User: Which surface of the target, a rhodanese domain-containing protein from Pseudomonadota, does this 64-residue minibinder cover?
Target: MTEYNISADQPVVEVLHHGNPVIIRREENPSATIRPEYAITARKCPPYCIQPMQLAPGVETLGELEVLDCLKRIRKGDSSLIVVDSRTPDWYAKGTIPGAVNVPYAQNMAGQATDLPGVKQTLTELFGAKEAGGAGDFSTARTLAIFCNGPWCGQTPNYIRTLLSLRYPANKLKWYRGGMQDWCSLGLTVV
Starting binder: NYDDDDDFNYDSTDEEIYQFFKELIEAFGGDDASDEEIREIARDYREQIEDEREERRLRREQQQ

Co-folded model of the target and the binder:
């Protein structure tokens, strides 16, 4: 059908975004360029240091095909998996990966430094952890595939480090290092 | 709708951030995190908030 396949075996991928079918495809316009928001290349380090390929022991680093696999599993009913956009709500509203849920690190973990009940609610109700009298129970916790804007953004690395400090299992944390910048540079659908 | 400077709380003190992470870790992570580990998490959080504020300011300036 098209020459603009996602990969050799995948012309498109259908996912759910807020319960609605969305088709992820490759950009077909040969004159299209990356959105201006992701075209900036000069970034100070610190704080926007290019991050290594491995964030922490046991935490898998994902590419785009692995994120697509997560989204396909979710569409098929795997409720143990969630794709998390860790960016602020204004970034999420400008465009995200179809199927991602916005759980902002900065606002959700401490939107006010005193919002402990809201963060506990996220950990228990959304991520499926259990509070167990000073030691969390993560046996029911979901696997999180977390991303932000690119290999230089700190939101996801810091979120993962905080979750590890809470004893979230490393093998339930996955890092999409490329983020929105790499997603967009490959012409993949944004919603 | 979201005025990024007004809606984003940068006013928490370092001690408030420390206490927040201390209580969160005690609820889920047990008591074995040291004060130094909690302070490092709090410092990383402070840096991320400052980086986000700076990025928002740079985006506004580029759109003028």
């Amino acid at each position: 059908m098209t020459e603009y396949n996602i990969s050799a075996d995948q012309p498109v991928v259908e996912v759910l975004h807020h319960g609605n079918p969305v088709i992820i495809r490759r950009e077909e316009n040969p004159s299209a360029t990356i959105r201006p928001e992701y075209a900036i290349t000069a970034r100070k380090c610190p704080p926007y240091c290019i991050q290594p390929m491995q964030l922490a022991p046991g935490v898998e680093t994902l590419g785009e095909l692995e994120v697509l696999d997560c989204l396909k599993r979710i569409r098929k009913g795997d409720s143990s998996l969630i794709v998390v956009d860790s960016r602020t709500p204004d970034w999420y509203a400008k465009g995200t990966i179809p199927g991602a849920v916005n759980v902002p690190y900065a606002q959700n973990m401490a939107g006010q430094a005193t919002d402990l009940p809201g963060v506990k609610q996220t950990l228990t109700e959304l991520f499926g952890a259990k509070e167990a009298g000073g030691a969390g129970d993560f046996s029911t916790a979901r696997t999180l595939a977390i991303f932000c804007n690119g290999p230089w953004c700190g939101q996801t690395p810091n979120y993962i480090r905080t979750l590890l400090s809470l004893r979230y299992p490393a093998n339930k944390l996955k890092w999409y290092r490329g983020g929105m910048q790499d997603w967009c540079s490959l012409g993949l659908t944004v919603v | 709708n979201y005025d990024d400077d007004d809606d984003f709380n940068y006013d928490s003190t370092d001690e408030e951030i420390y206490q927040f992470f201390k209580e969160l870790i005690e609820a889920f992570g047990g008591d074995d995190a040291s004060d130094e580990e909690i302070r490092e998490i709090a410092r990383d959080y402070r840096e991320q908030i400052e980086d986000e504020r700076e990025e928002r300011r740079l985006r506004r300036e580029q759109q003028q």

Expert: Binder helix 1 lies on a largely hydrophobic patch around target Met109, Leu116, Val119 and Leu166. Helix 2 runs past target Tyr105 and Gln155 toward Asp90. All structures and binding effects here are computed, not measured.

User: Binder Phe21 rests on target Thr162, and Phe28 against target Leu123, Phe138 and their neighbors. Does F21K+F28I improve, impair or maintain binding?

Expert: It likely impairs it severely, so the start remains the working design. No reliable bound structure emerges. A charge on the hydrophobic face may be costly, but the two substitutions cannot be separated.

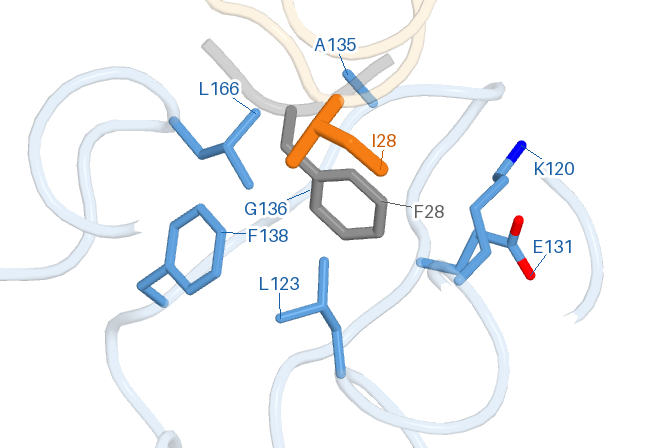
F28I near target Leu123, Phe138 and Leu166, with the old side chain gray, the new one orange and target residues blue. In every panel, a dashed line is a polar contact in that particular model; the discussion ignores those that don't recur across predictions.

User: Binder Leu24 contacts target Leu116, Val119 and Leu166, while Glu26 grazes target Gly134 and Ala135. Any binding penalty from L24M+E26D?

Expert: Yes, a predicted penalty. Met24 keeps the same partners, but binder Phe28 loses its packing on target Gly136 and Phe138. Flexible methionine may fit less snugly, or aspartate may weaken the helix.

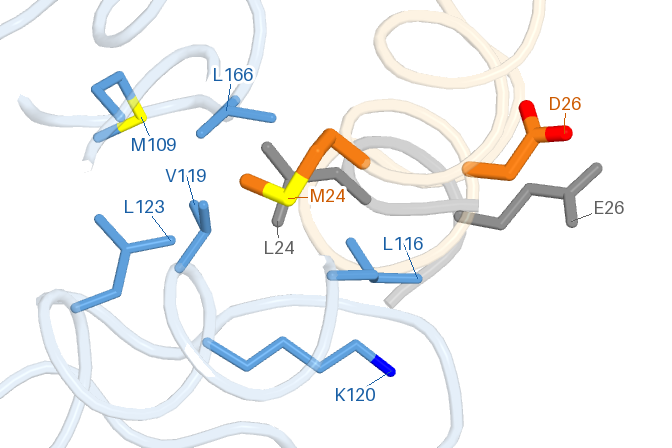
L24M+E26D near target Leu116, Val119 and Leu166.

User: Binder Gly30 makes a backbone hydrogen bond with target Gly134, and Gln48 touches target Tyr105, Gly154 and Gln155. Does G30V+Q48M retain, exceed or fall short of the working design's binding?

Expert: It is predicted to exceed it, and becomes the working design. Val30 trades that bond for packing on target Leu166 and Arg167, while Met48 also reaches target Ala106 and Asn158. Added nonpolar contact at either site could explain the gain.

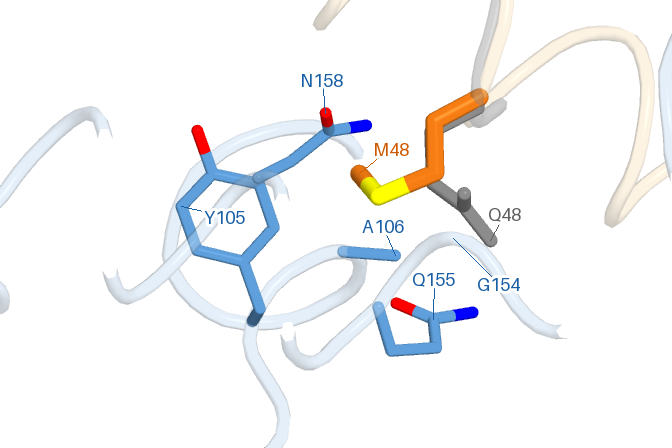
Q48M near target Tyr105, Ala106 and Asn158.

User: Binder Asp6 has no lasting contact, Asp44 skims target Asn158 and Arg161, and Met48 sits as described. Is D6N+D44G+M48E positive, negative or null for affinity?

Expert: Positive, most likely, and all three carry forward. Asn6 stays free, Gly44 hardly meets the target, and Glu48 keeps target Tyr105, Gly154 and Gln155. Binder Ile25 and Ile41 gain target Ser165 and Thr162, respectively, so the helices may settle closer.

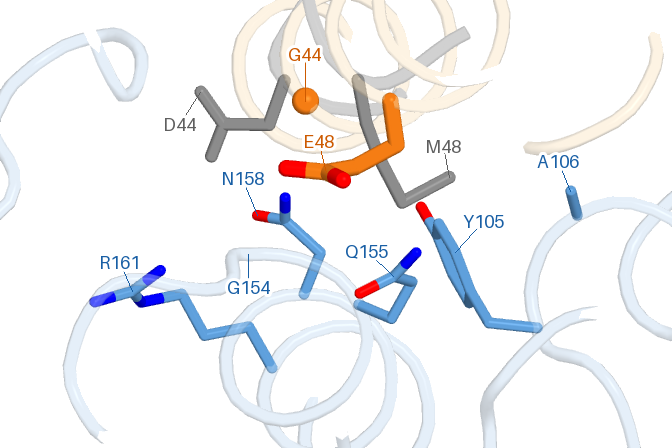
M48E+D44G near target Tyr105, Gln155 and Asn158.

User: Binder Phe20 covers target Met109, Ala110, Ala113 and Leu116. On helix 2, Glu52 meets target Thr88 near Asp90, and Glu55 hydrogen-bonds to target Trp91. Would F20L+E52N+E55V be a stronger or weaker candidate?

Expert: Much weaker, by prediction. Leu20 retains only target Ala113, Asn52 scarcely reaches Thr88, and Val55 leans on Trp91 without the hydrogen bond. Losing the ring's broad coverage is a plausible cause, though not an isolated one.

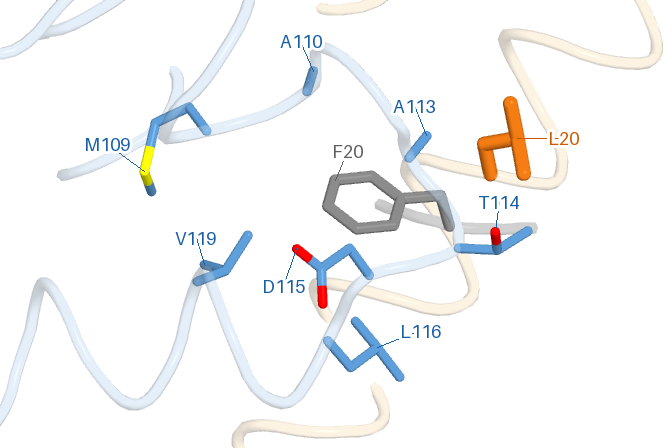
F20L near target Met109, Ala113 and Leu116.

User: Binder Asp32 forms a salt bridge with target Arg167, and Ile41 touches target Thr162. What should D32N+I41M do to binding?

Expert: It likely impairs it. Met41 adds target Ser165, which binder Ile25 loses. Asn32 only hydrogen-bonds to Arg167, and the missing charge attraction may account for the drop.

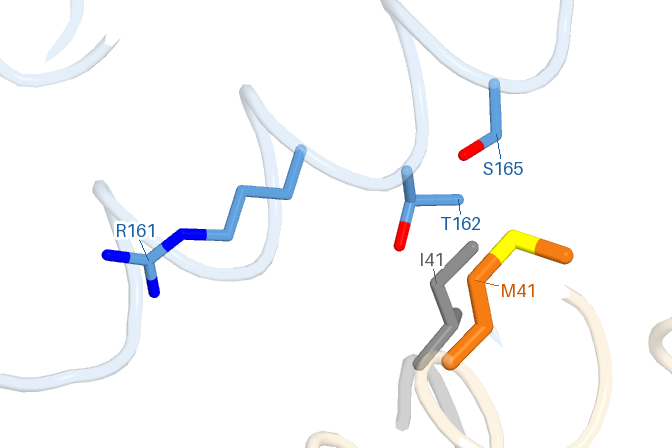
I41M near target Thr162 and Ser165.

User: Binder Glu26 has no steady partner, and Ala33 brushes target Arg167. Is there a binding cost to E26A+A33R?

Expert: None predicted, and no bonus either, so neither is kept. Ala26 stays free. Arg33 packs against target Ser165 and hydrogen-bonds to its backbone, perhaps offset by repulsion from Arg167 and binder Ile25 losing Ser165.

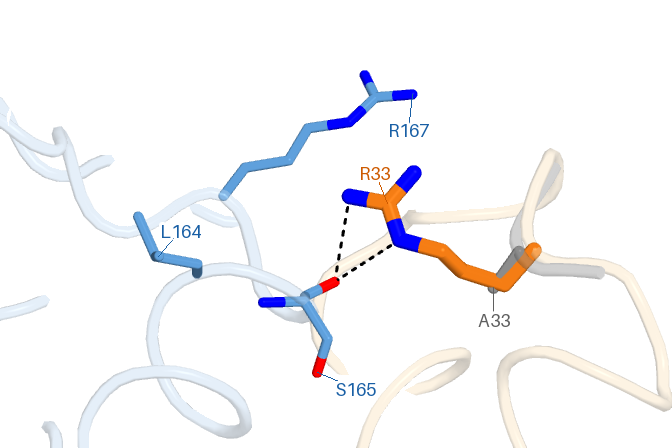
A33R near target Ser165 and Arg167.

User: Binder Phe8 touches target Gln107, and Ile41 target Thr162. Binder Tyr45 lies across target Tyr105, Ala106, Met109 and Ala110, hydrogen-bonding to both alanine backbones. How does F8I+I41L+Y45M compare?

Expert: It roughly retains the predicted binding and is not adopted. Ile8 makes only glancing contact, and Leu41 shifts to target Arg161. Met45 keeps most of the packing without the hydrogen bonds, suggesting those are dispensable.

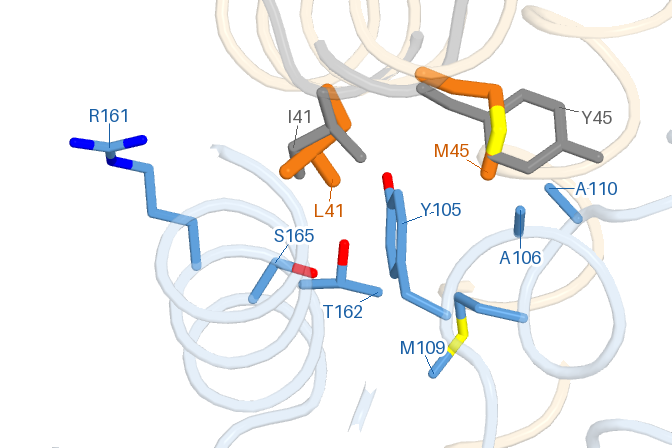
Y45M+I41L near target Tyr105, Met109 and Arg161.

User: Binder Glu48 lies on target Tyr105, Gly154 and Gln155, while Asp51 has no persistent contact. How would you rate E48Q+D51H for affinity?

Expert: Null, most likely, leaving the working design unchanged. Gln48 loses target Gln155, and His51 finds target Pro47. The charge at binder position 48 appears inessential.

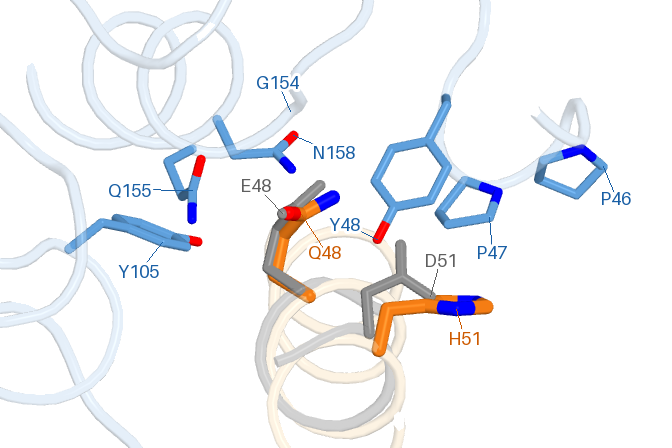
E48Q+D51H near target Pro47, Tyr105 and Gly154.

User: Binder Gly29 skims target Gly134 through Gly136, Glu48 is as before, and Glu52 touches target Thr88 near the like-charged Asp90. Is G29A+E48A+E52R a stronger or weaker candidate?

Expert: Weaker, the prediction suggests, even though Arg52 forms a salt bridge with target Asp90. Ala48 keeps only target Tyr105, Ala29 moves onto target Arg167, and binder Phe28 loses target Phe138. Lost packing may outweigh the new charge pair.

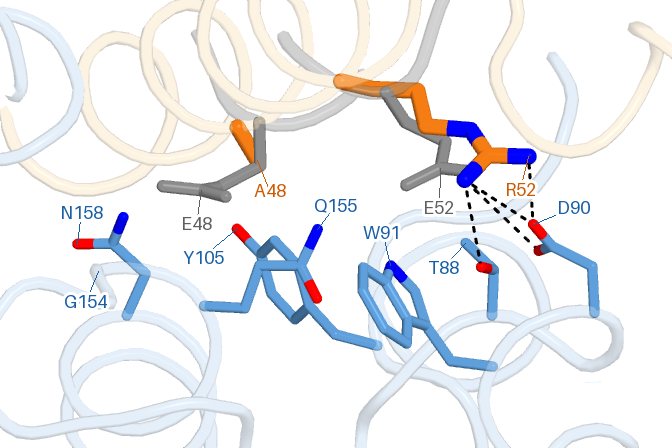
E48A+E52R near target Asp90, Tyr105 and Gln155.

User: Binder Phe20 and Tyr45 both contact target Met109 and Ala110. Does F20A+Y45W help, hurt or preserve binding?

Expert: It likely hurts. Ala20 reaches only target Ala113 and Thr114. Trp45 keeps target Tyr105 and Met109 and hydrogen-bonds to Tyr105 and Thr162, but leaves Ala106 and Ala110. Shrinking binder position 20 again accompanies a loss, though tryptophan may share the blame.

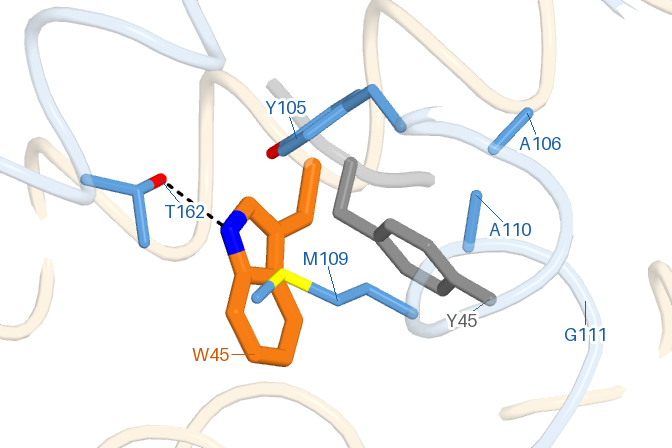
Y45W near target Tyr105, Met109 and Thr162.

User: Binder Glu16 makes no stable contact. Binder Phe28 packs against target Leu123, Glu131, Gly136 and Phe138, with a backbone hydrogen bond to Gly136. Any penalty from E16D+F28A?

Expert: None expected, nor any bonus, so the working design stands. Asp16 grazes target Ala113, while Ala28 keeps the backbone bond and touches target Leu166. The ring seems expendable here, which casts more suspicion on Lys21 in the first variant, although isoleucine could fit differently from alanine.

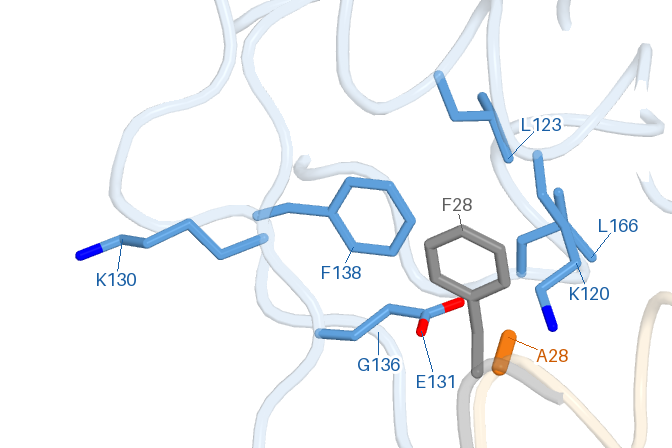
F28A near target Leu123, Gly136 and Leu166.

User: Binder Asn9 lightly touches target Gly111 and Gln112, and Gly29 the stretch around target Ala135. Does N9Q+G29T match, exceed or fall short of the working design?

Expert: It falls short in predicted binding. Gln9 remains marginal. Thr29 meets target Arg167, as Ala29 did, while binder Phe28 loses target Phe138 and Val30 loses target Leu166. This turn may need glycine's backbone freedom.

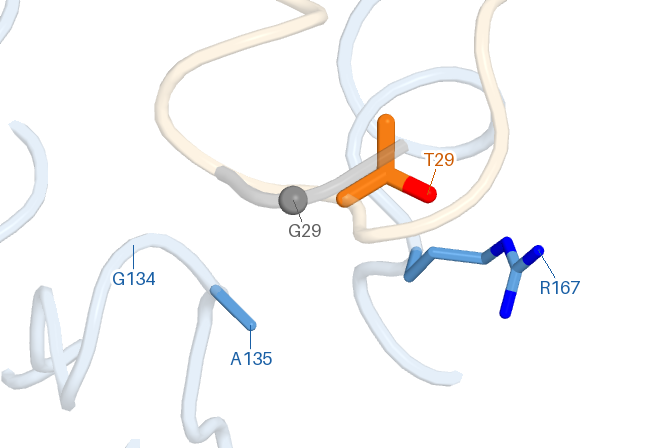
G29T near target Gly134, Ala135 and Arg167.

User: Binder Phe8 rests on target Gln107, and Ala33 just reaches target Arg167. Is F8I+A33R positive, negative or null for affinity?

Expert: Positive, most likely, making it the working design. Ile8 packs on target Ala106 and Gln107, binder Asp7 gains a hydrogen bond to Gln107, and Arg33 again engages target Ser165. Each substitution appeared earlier in a neutral variant, so the benefit seems to depend on context.

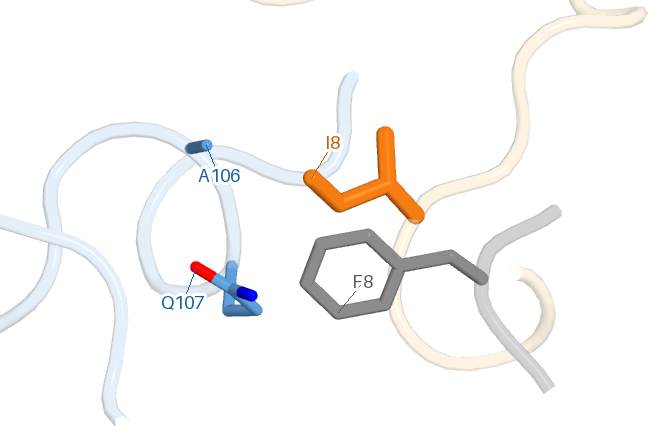
F8I near target Ala106 and Gln107.

User: Binder Ile25 contacts target Leu166, and Ala27 target Lys120. Would I25L+A27S bind more strongly or more weakly?

Expert: More weakly, as modelled. Both keep their partners, and Leu25 adds target Ser165 while binder Arg33 loses its packing there. They may compete for space, or serine may destabilize the helix.

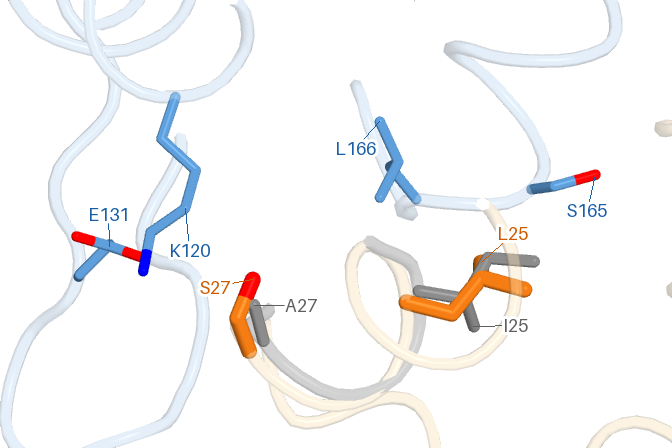
A27S+I25L near target Lys120, Ser165 and Leu166.

User: Binder Glu23 brushes target Leu116, and Asp51 now sits against target Pro47 and Tyr48. What does E23N+D51E do to binding?

Expert: It likely maintains it and is not carried forward. Both residues keep the same contacts, suggesting these peripheral positions tolerate modest changes.

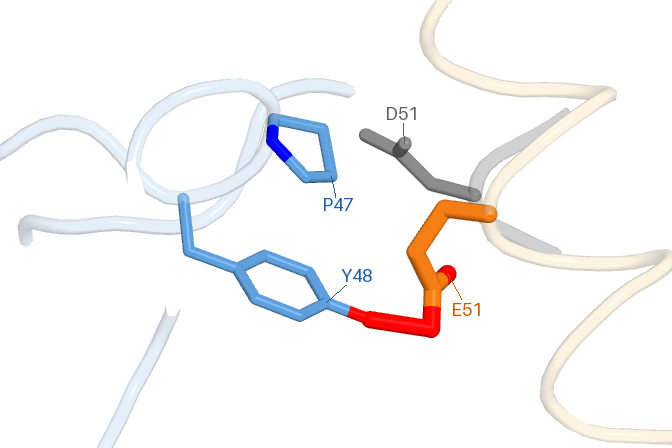
D51E near target Pro47 and Tyr48.

User: Which design is best overall?

Expert: The one carrying D6N+F8I+G30V+A33R+D44G+Q48E, predicted to bind far better than the start, with a confidently modelled interface.
Final binder: NYDDDNDINYDSTDEEIYQFFKELIEAFGVDDRSDEEIREIARGYREEIEDEREERRLRREQQQ

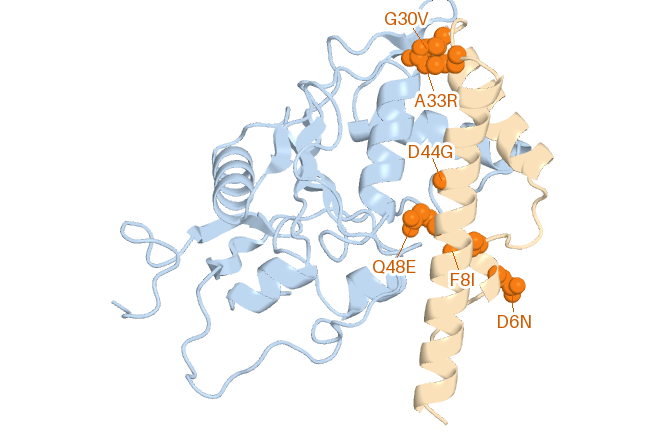
The final complex, with the target pale blue, the binder pale orange and side chains differing from the start as orange spheres.

User: What does this target want from a binder?

Expert: The predictions favor a hydrophobic helix 1 face, with binder Phe20, Phe21, Leu24 and Ile25 covering target Met109, Leu116, Val119, Thr162 and Leu166. Position 28 accepts phenylalanine or alanine, both keeping the backbone bond to target Gly136.

In the following binder loop, they favor flexible Gly29, nonpolar Val30 against target Leu166, and acidic Asp32 paired with target Arg167. Binder Arg33 on target Ser165 is favored alongside Ile8 on target Ala106 and Gln107.

On helix 2, they favor tyrosine or methionine at position 45 over target Tyr105 and Met109, and a long side chain such as glutamate or glutamine at 48 beside target Gly154.

They argue against shrinking binder Phe20, charging position 21, replacing Gly29 or neutralizing Asp32, and show that an added salt bridge need not rescue lost packing. Since every variant combines substitutions, each single-position preference remains an inference.